Target, a phage tail assembly protein from Muribaculaceae: MKQAKKNAPMLTISIGGKDLPCRVTMGAMVRFKRSAGYDISQLDSSNLEDLLVFIWCCVLSACNADGVEFDMDFETFADKLNADDVARFFQSMDSPGSDEKKTTPRST

Starting design, a minibinder: MSKSRRKMILKLAVAAILYALTKPFIDNVDDDDSEFVREMKKFYKNLKKVIKKLAKELKKEAKS

Computed backbone of the complex, before any changes:
């Protein structure tokens, strides 16, 4: 048996109450070029819509690679993606703190 | 919270998601000079600039 160094794409995004894998892949970049009509390197932050398209492409590609069912079109994806879900994902990334388990020691 | 501040926070969150998604790709590509790798490295650099700019603007608003 082979134990290879794992590059685990640990990133998931919650969309409509479902946790979906999300990774940048060549498949995501190809999907973006076909959908938006230009190369990802030209994508700018002022174009929030195309930023969302690229995230959608990353989810599509990761789901396809992992065998996860995902059949949402972009409009449905964008409708279900709300500020609370995005903020929660951002907070989980911006907080590299330890996972502190809730134990209640009885020391009184 | 104003609509303008909420939109800026949303932009920052989207940019941060893309930054976090792009970083593993960059870390796993072994200095390949393919067009795809070059394009993604440019995108990654732009994302870093956007995140720094938005974080700076949000800090200014938090001073009030």
């Amino acid at each position: 048996m082979k134990q290879a160094k794992k590059n685990a794409p640990m990133l998931t995004i919650s969309i409509g109450g479902k946790d979906l894998p999300c990774r940048v892949t060549m498949g995501a970049m190809v999907r973006f070029k076909r959908s938006a009509g230009y190369d990802i390197s030209q994508l700018d932050s002022s174009n929030l819509e195309d930023l969302l398209v690229f995230i959608w492409c990353c989810v599509l590609s990761a789901c396809n690679a992992d065998g996860v069912e995902f059949d949402m079109d972009f409009e449905t994806f964008a409708d279900k993606l709300n500020a609370d879900d995005v903020a929660r994902f951002f907070q989980s990334m911006d907080s590299p703190g330890s996972d502190e388990k809730k134990t209640t020691p009885r020391s009184t | 919270m104003s609509k303008s501040r909420r939109k800026m926070i949303l932009k920052l969150a989207v940019a941060a998601i893309l930054y976090a998604l792009t970083k593993p790709f960059i870390d796993n590509v072994d200095d390949d000079d393919s067009e795809f790798v070059r394009e993604m490295k440019k995108f990654y650099k732009n994302l870093k600039k956007v995140i720094k700019k938005l974080a700076k603007e949000l800090k200014k608003e938090a001073k009030s």

All structures and binding effects here were predicted by computation, not measured in experiments.

## Step 1: V14L/K42R

V14L/K42R left predicted affinity essentially unchanged, and the starting design remained the parent. In the binder's first helix, V14 lay against target L48, L51 and L52; leucine gave up L51 and reached I55 and V86, trading one hydrophobic contact for others. R42, in the second helix, only grazed target S41.

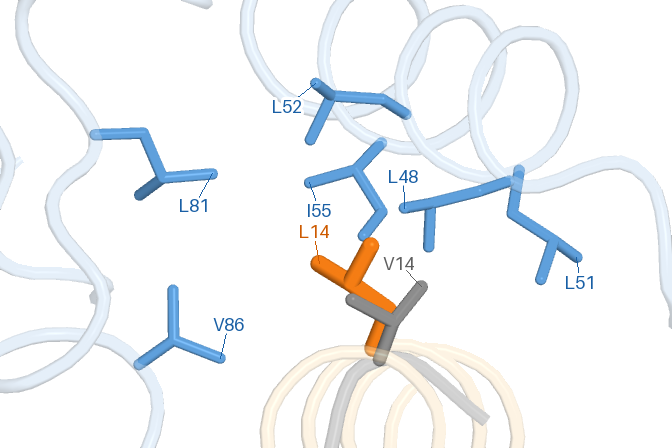
V14L near target L48, L52, I55 and V86, with the old side chain gray, the new one orange and target residues blue. Throughout, dashed lines are the polar contacts of just the one model drawn; a bond that most other predictions lack is treated as absent in the text.

## Step 2: E39A

E39A had a neutral predicted effect and was not kept. In the second helix, E39 sat close to the like charge of target D39. Alanine removed that pairing and still touched target S41, so relieving the repulsion was apparently not enough by itself.

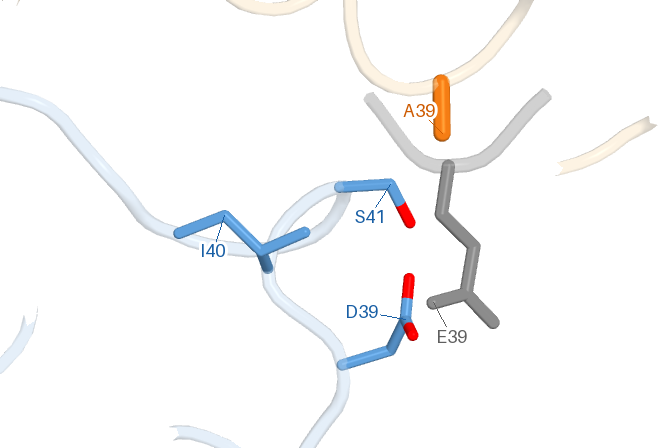
E39A beside target D39, I40 and S41.

## Step 3: L21Q/F25W

The L21Q/F25W variant was expected to be a weaker binder and was dropped. In the parent's first helix, L21 contacted target L11, C22 and C58, while F25 rested on target V24. The variant could not be placed reliably; a polar amide on this hydrophobic patch, the larger ring, or both may have been responsible.

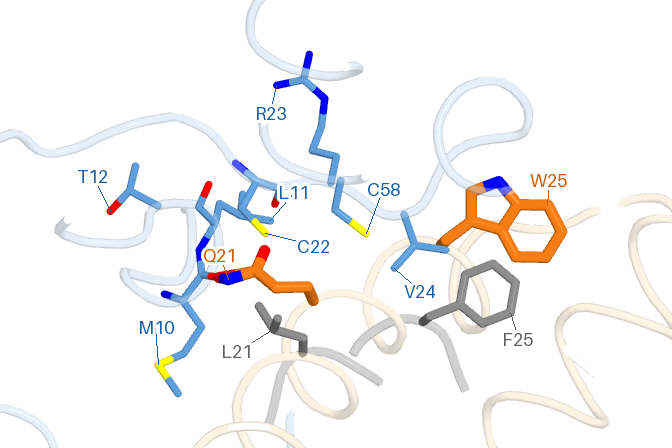
L21Q/F25W near target L11, C22, V24 and C58.

## Step 4: L21V/F36W

With L21V/F36W, predicted affinity held steady and the parent stayed. Valine kept the leucine's partners and added target R23. In the second helix, tryptophan lay on target M26 and M29 as phenylalanine had. Both mutations preserved hydrophobic character, which probably explained the tolerance.

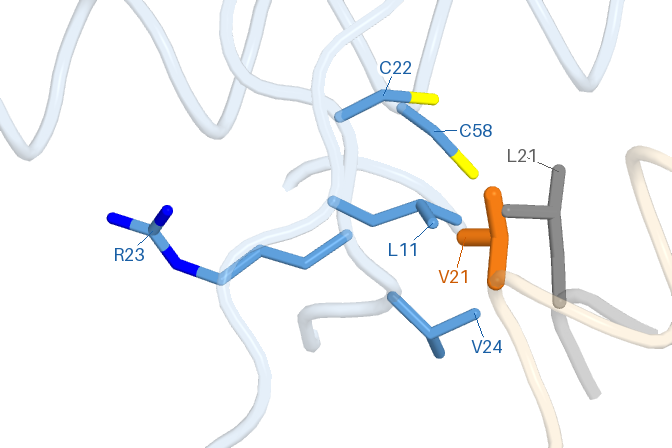
L21V among target L11, C22, R23 and C58.

## Step 5: S4E/N28E

S4E/N28E made no appreciable difference to predicted binding and was set aside. Neither first-helix position touched the target consistently, before or after, so the new charges had no evident partner. Binder M40 lost contact with target V24 at no apparent cost.

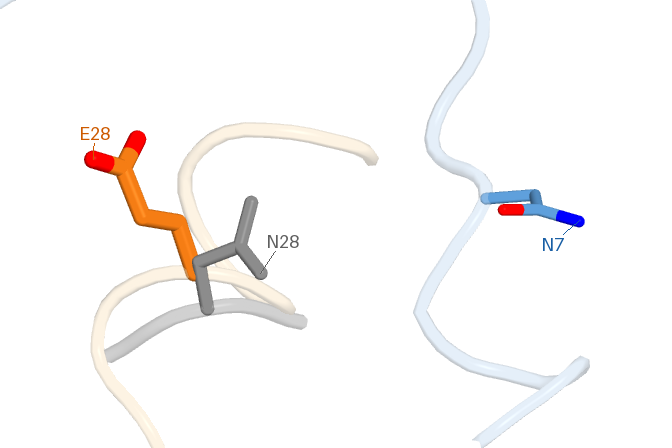
N28E near target N7.

## Step 6: F25V/V50H

The predicted effect of F25V/V50H was neutral, so it was not carried forward. Valine still reached target V24, suggesting that binder position 25 did not require a ring. In the second helix, H50 kept the contact with target S45 and added a hydrogen bond to its backbone, without a net gain for the pair.

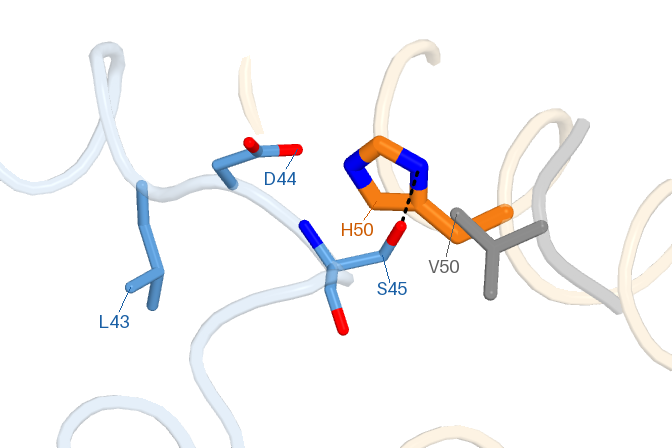
V50H beside target L43, D44 and S45.

## Step 7: P24Q/E39Q

Predicted affinity increased with P24Q/E39Q, which became the parent. P24 had made no steady contact, whereas Q24 reached target L11. Q39 shed the negative charge and settled against target M29, D39 and S41. Elsewhere, binder K11 gained a hydrogen bond to the backbone of target S46.

Replacing proline may have regularized the first helix, and glutamine at 39 offered more surface than the alanine tried earlier. Neither mutation was tested alone, so the credit belonged to the pair.

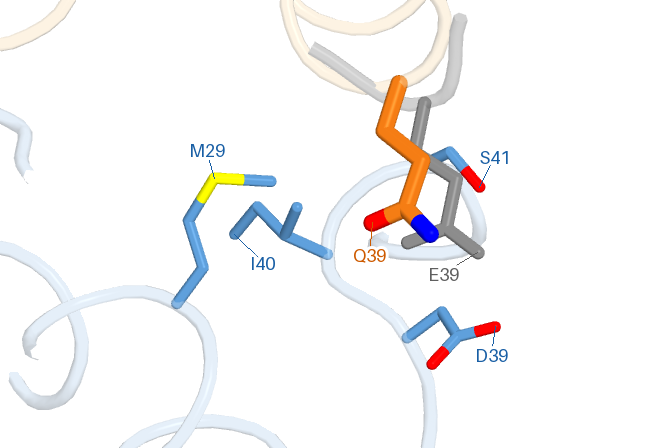
E39Q against target M29, D39 and S41.

## Step 8: N28Q

N28Q was expected to bind about as well as the parent and was not adopted. The longer amide just brushed target A8. Binder Q39 and M40 gained contact with target I40, while binder K11 and Q24 lost some packing, an apparently even exchange.

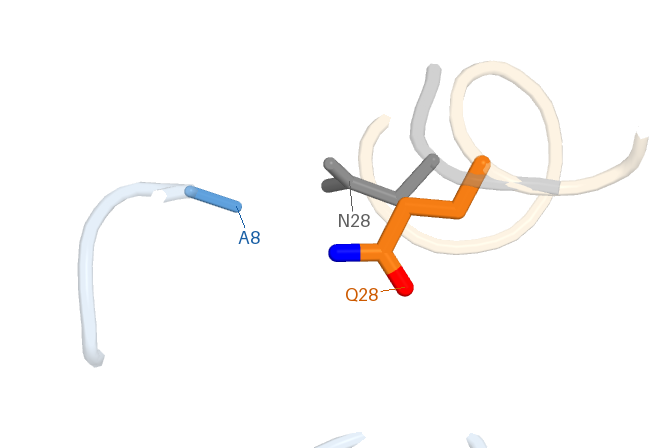
N28Q near target A8.

## Step 9: L18Y

L18Y had a strongly negative predicted effect and was discarded. From the first helix, L18 had nestled against target L51, F54 and I55. With tyrosine, no dependable binding arrangement emerged. That hydrophobic site probably could not accommodate a large, rigid ring tipped with a hydroxyl.

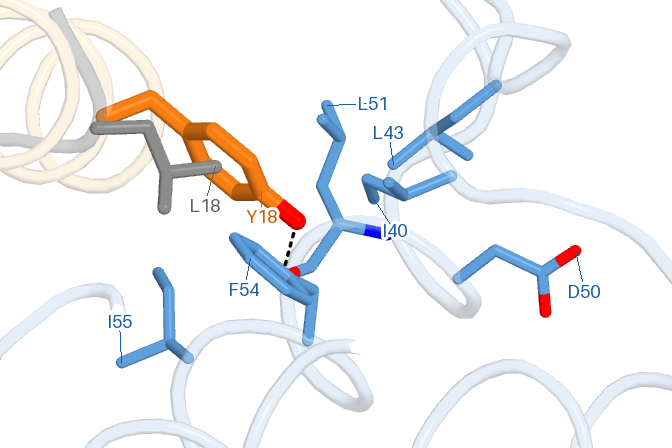
L18Y facing target L51, F54 and I55.

## Step 10: A20M/L21V

Predicted affinity decreased with A20M/L21V, and the parent was retained. In the first helix, methionine kept alanine's contact with target M93 and added target L11, while V21 added target R23 and V24. In the second, Q39 lost target D39 and K42 lost target S41. L21V had been tolerated in another combination, which cast suspicion on the bulk of M20 without proving it at fault.

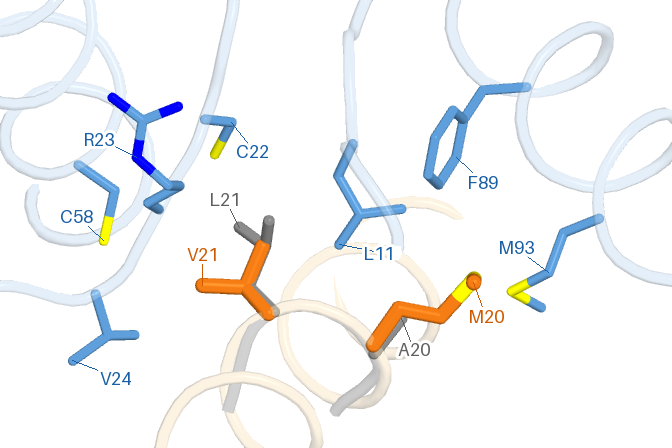
A20M/L21V near target L11, C22, V24 and M93.

## Step 11: K11H

K11H was expected to be a stronger binder and became the parent. Histidine stayed against target S46 and L48, but its hydrogen bond went to the backbone of S45 instead of S46. Binder N46 also gained a bond to that S45 backbone, and target L48 exchanged binder L10 and V14 for K7. The compact polar ring seemingly fitted this target loop better than a flexible lysine.

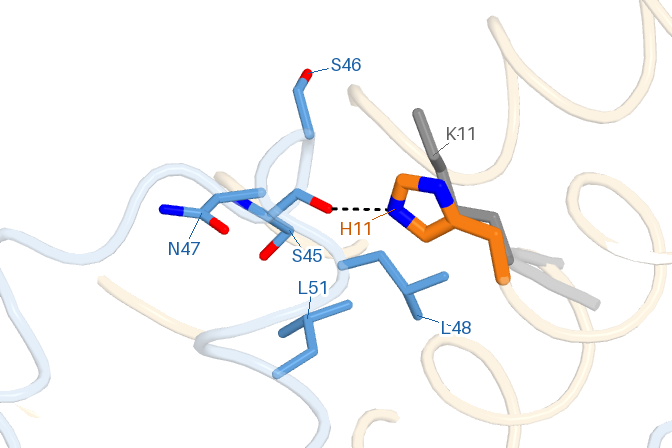
K11H beside target S45, S46 and L48.

## Step 12: A15L/M40P

The predicted effect of A15L/M40P was negative, and the pair was dropped. In the first helix, leucine reached target S45 and L51, where alanine had only skimmed L51. In the second, M40 had spanned target V24, M29, I40 and F54; proline lost V24 and F54. That loss and proline's tendency to distort helices were plausible causes, although L15 could not be cleared.

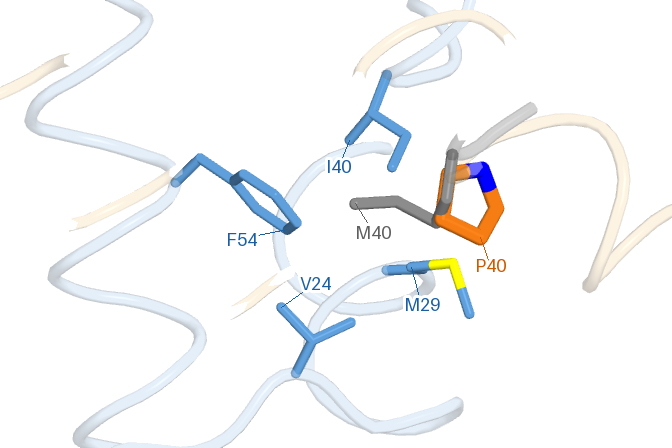
M40P near target V24, M29, I40 and F54.

## Step 13: L10A

L10A decreased predicted affinity and was not kept. In the first helix, L10 had covered target L81, A83 and V86, but alanine reached only A83. Binder N46 also lost its hydrogen bonds to target S45. The leucine's reach therefore seemed to matter, perhaps by steadying neighboring parts of the interface too.

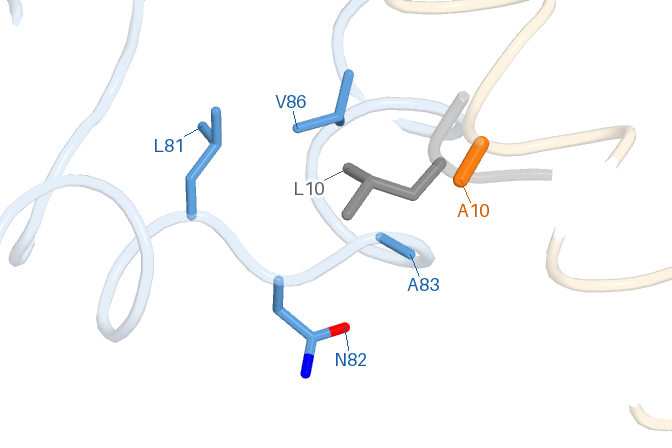
L10A beside target L81, A83 and V86.

## Step 14: I17L

After I17L, predicted affinity was much the same, and the parent stood. This first-helix position kept target I55 and F89 while exchanging F90 for V86. The surface appeared indifferent to where the side chain branched.

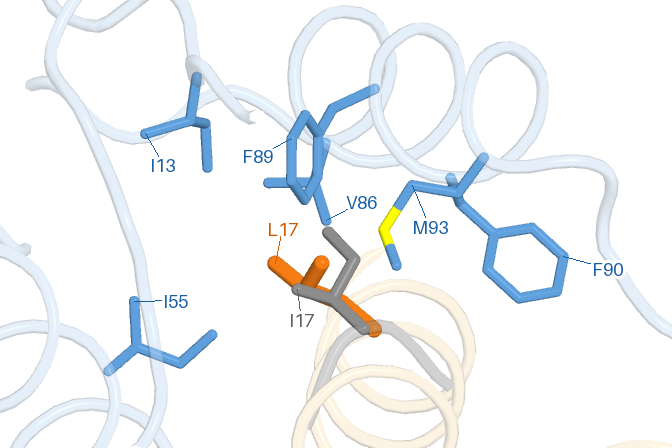
I17L among target I55, V86, F89 and F90.

## Step 15: L18Q/L47K

The L18Q/L47K variant was expected to be a much weaker binder and was discarded. It yielded no trustworthy model of the complex. Binder L47, in the second helix, had only lightly touched target S45 and L51. Placing a polar amide against target L51, F54 and I55 was the likelier problem, though the lysine could have contributed.

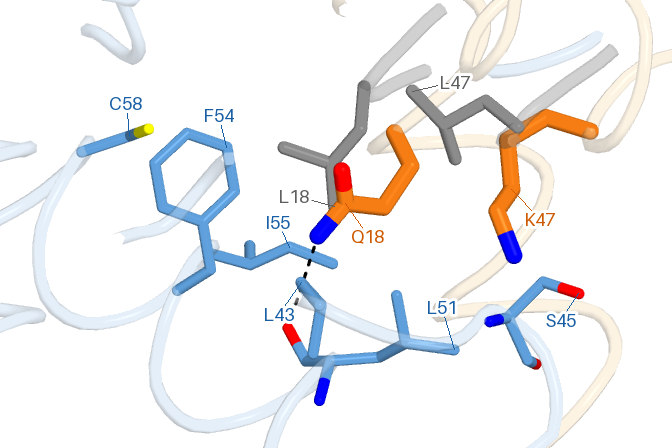
L18Q/L47K near target S45, L51, F54 and I55.

## Step 16: A13V/L18K

Predicted affinity fell sharply with A13V/L18K, and the parent was unchanged. Again the binder's position was unresolved. Valine might have crowded target V86, against which A13 sat in the first helix. Burying a charge at binder position 18 seemed the greater liability, given that the other variants lacking L18 had also fared very poorly.

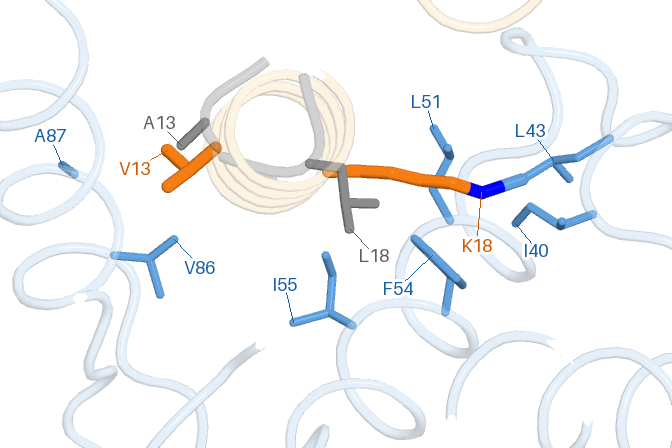
A13V/L18K near target L51, F54, I55 and V86.

## Step 17: F36L/N46V

F36L/N46V had a negative predicted effect and was set aside. Leucine still met target M26 and M29, though with less surface than a ring. In the same helix, N46 had hydrogen-bonded to target S45, including its backbone; valine could not, and scarcely touched it. Losing those bonds was a reasonable explanation, but the mutations were not separated.

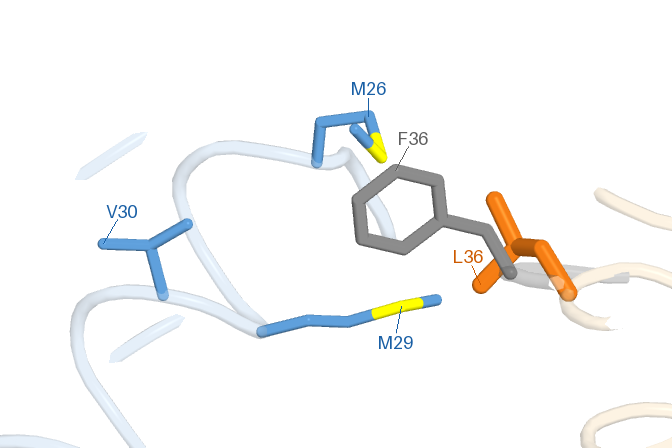
F36L beside target M26, M29 and V30.

## Step 18: H11M/N28W

With H11M/N28W, predicted affinity decreased steeply, and the variant was dropped. Methionine stayed against target S46 and L48 but lost the hydrogen bond to the S45 backbone. W28 reached target K5, while binder L10 lost target L81 and V86. The missing bond fitted the preference for histidine at binder position 11, although the bulky tryptophan may have shared responsibility.

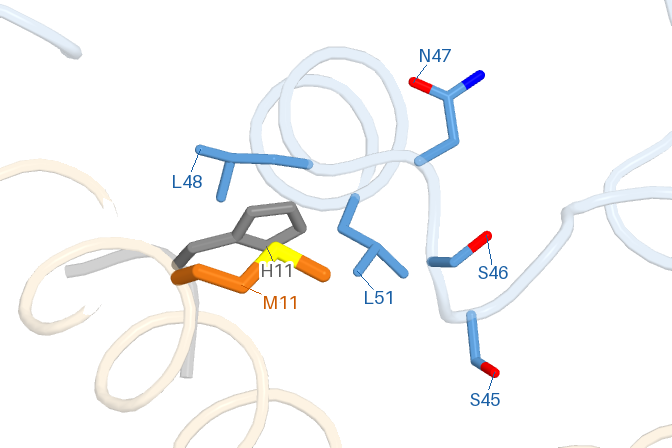
H11M beside target S45, S46 and L48.

## Step 19: A16Q/I17A

The predicted effect of A16Q/I17A was positive, and both mutations were kept. In the first helix, glutamine retained the contact with target F90, while A17 kept F89 but gave up I55 and F90. Binder V14 gained target V86, and binder A20 gained F90. A smaller residue at 17 may have let the helix settle differently, but the contacts did not clearly explain the gain or show which mutation supplied it.

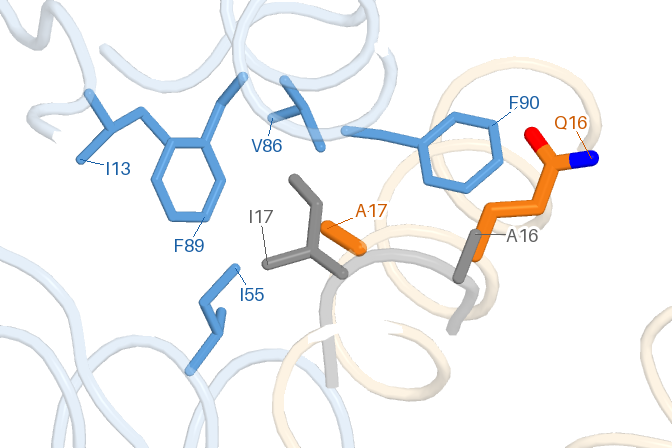
A16Q/I17A near target I55, F89 and F90.

## The best design

The best design carried K11H/A16Q/I17A/P24Q/E39Q. It was expected to be a much stronger binder than the starting design, and its interface was modelled with confidence.

Final sequence: MSKSRRKMILHLAVAQALYALTKQFIDNVDDDDSEFVRQMKKFYKNLKKVIKKLAKELKKEAKS

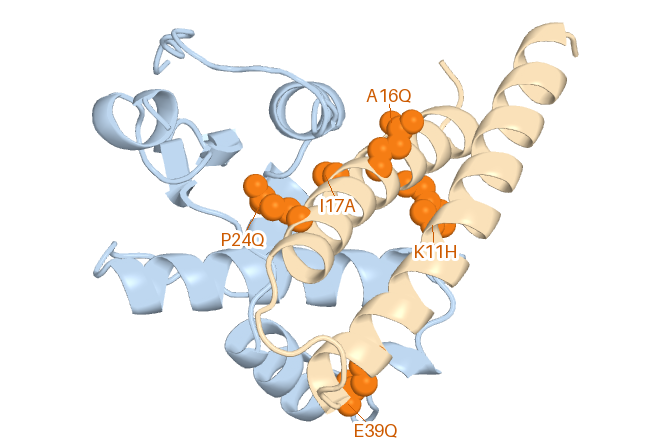
The final complex, with the target pale blue, the binder pale orange and side chains that differ from the start as orange spheres.

## What this target wants

The predictions favored a hydrophobic center, with binder L18 against target L51, F54 and I55, flanked by binder V14, M40 and F43. They also favored leucine's reach at binder position 10, hydrophobic residues at 21 and 25, and an aromatic at 36 against target M26 and M29. Beside target F89, F90 and M93, the preferred binder combination was Q16 with small alanines at 17 and 20.

At the edges, the predictions favored polar side chains: binder H11 and N46 to hydrogen-bond with target S45, and neutral Q39 beside target D39, together with binder Q24.

The clearest thing to avoid was a bulky, polar or charged replacement for binder L18. Shortening binder L10 also lowered predicted affinity. On the less direct evidence of paired mutations, the predictions disfavored proline at 40, methionine at 20, glutamine at 21 and hydrophobic replacements for H11 or N46.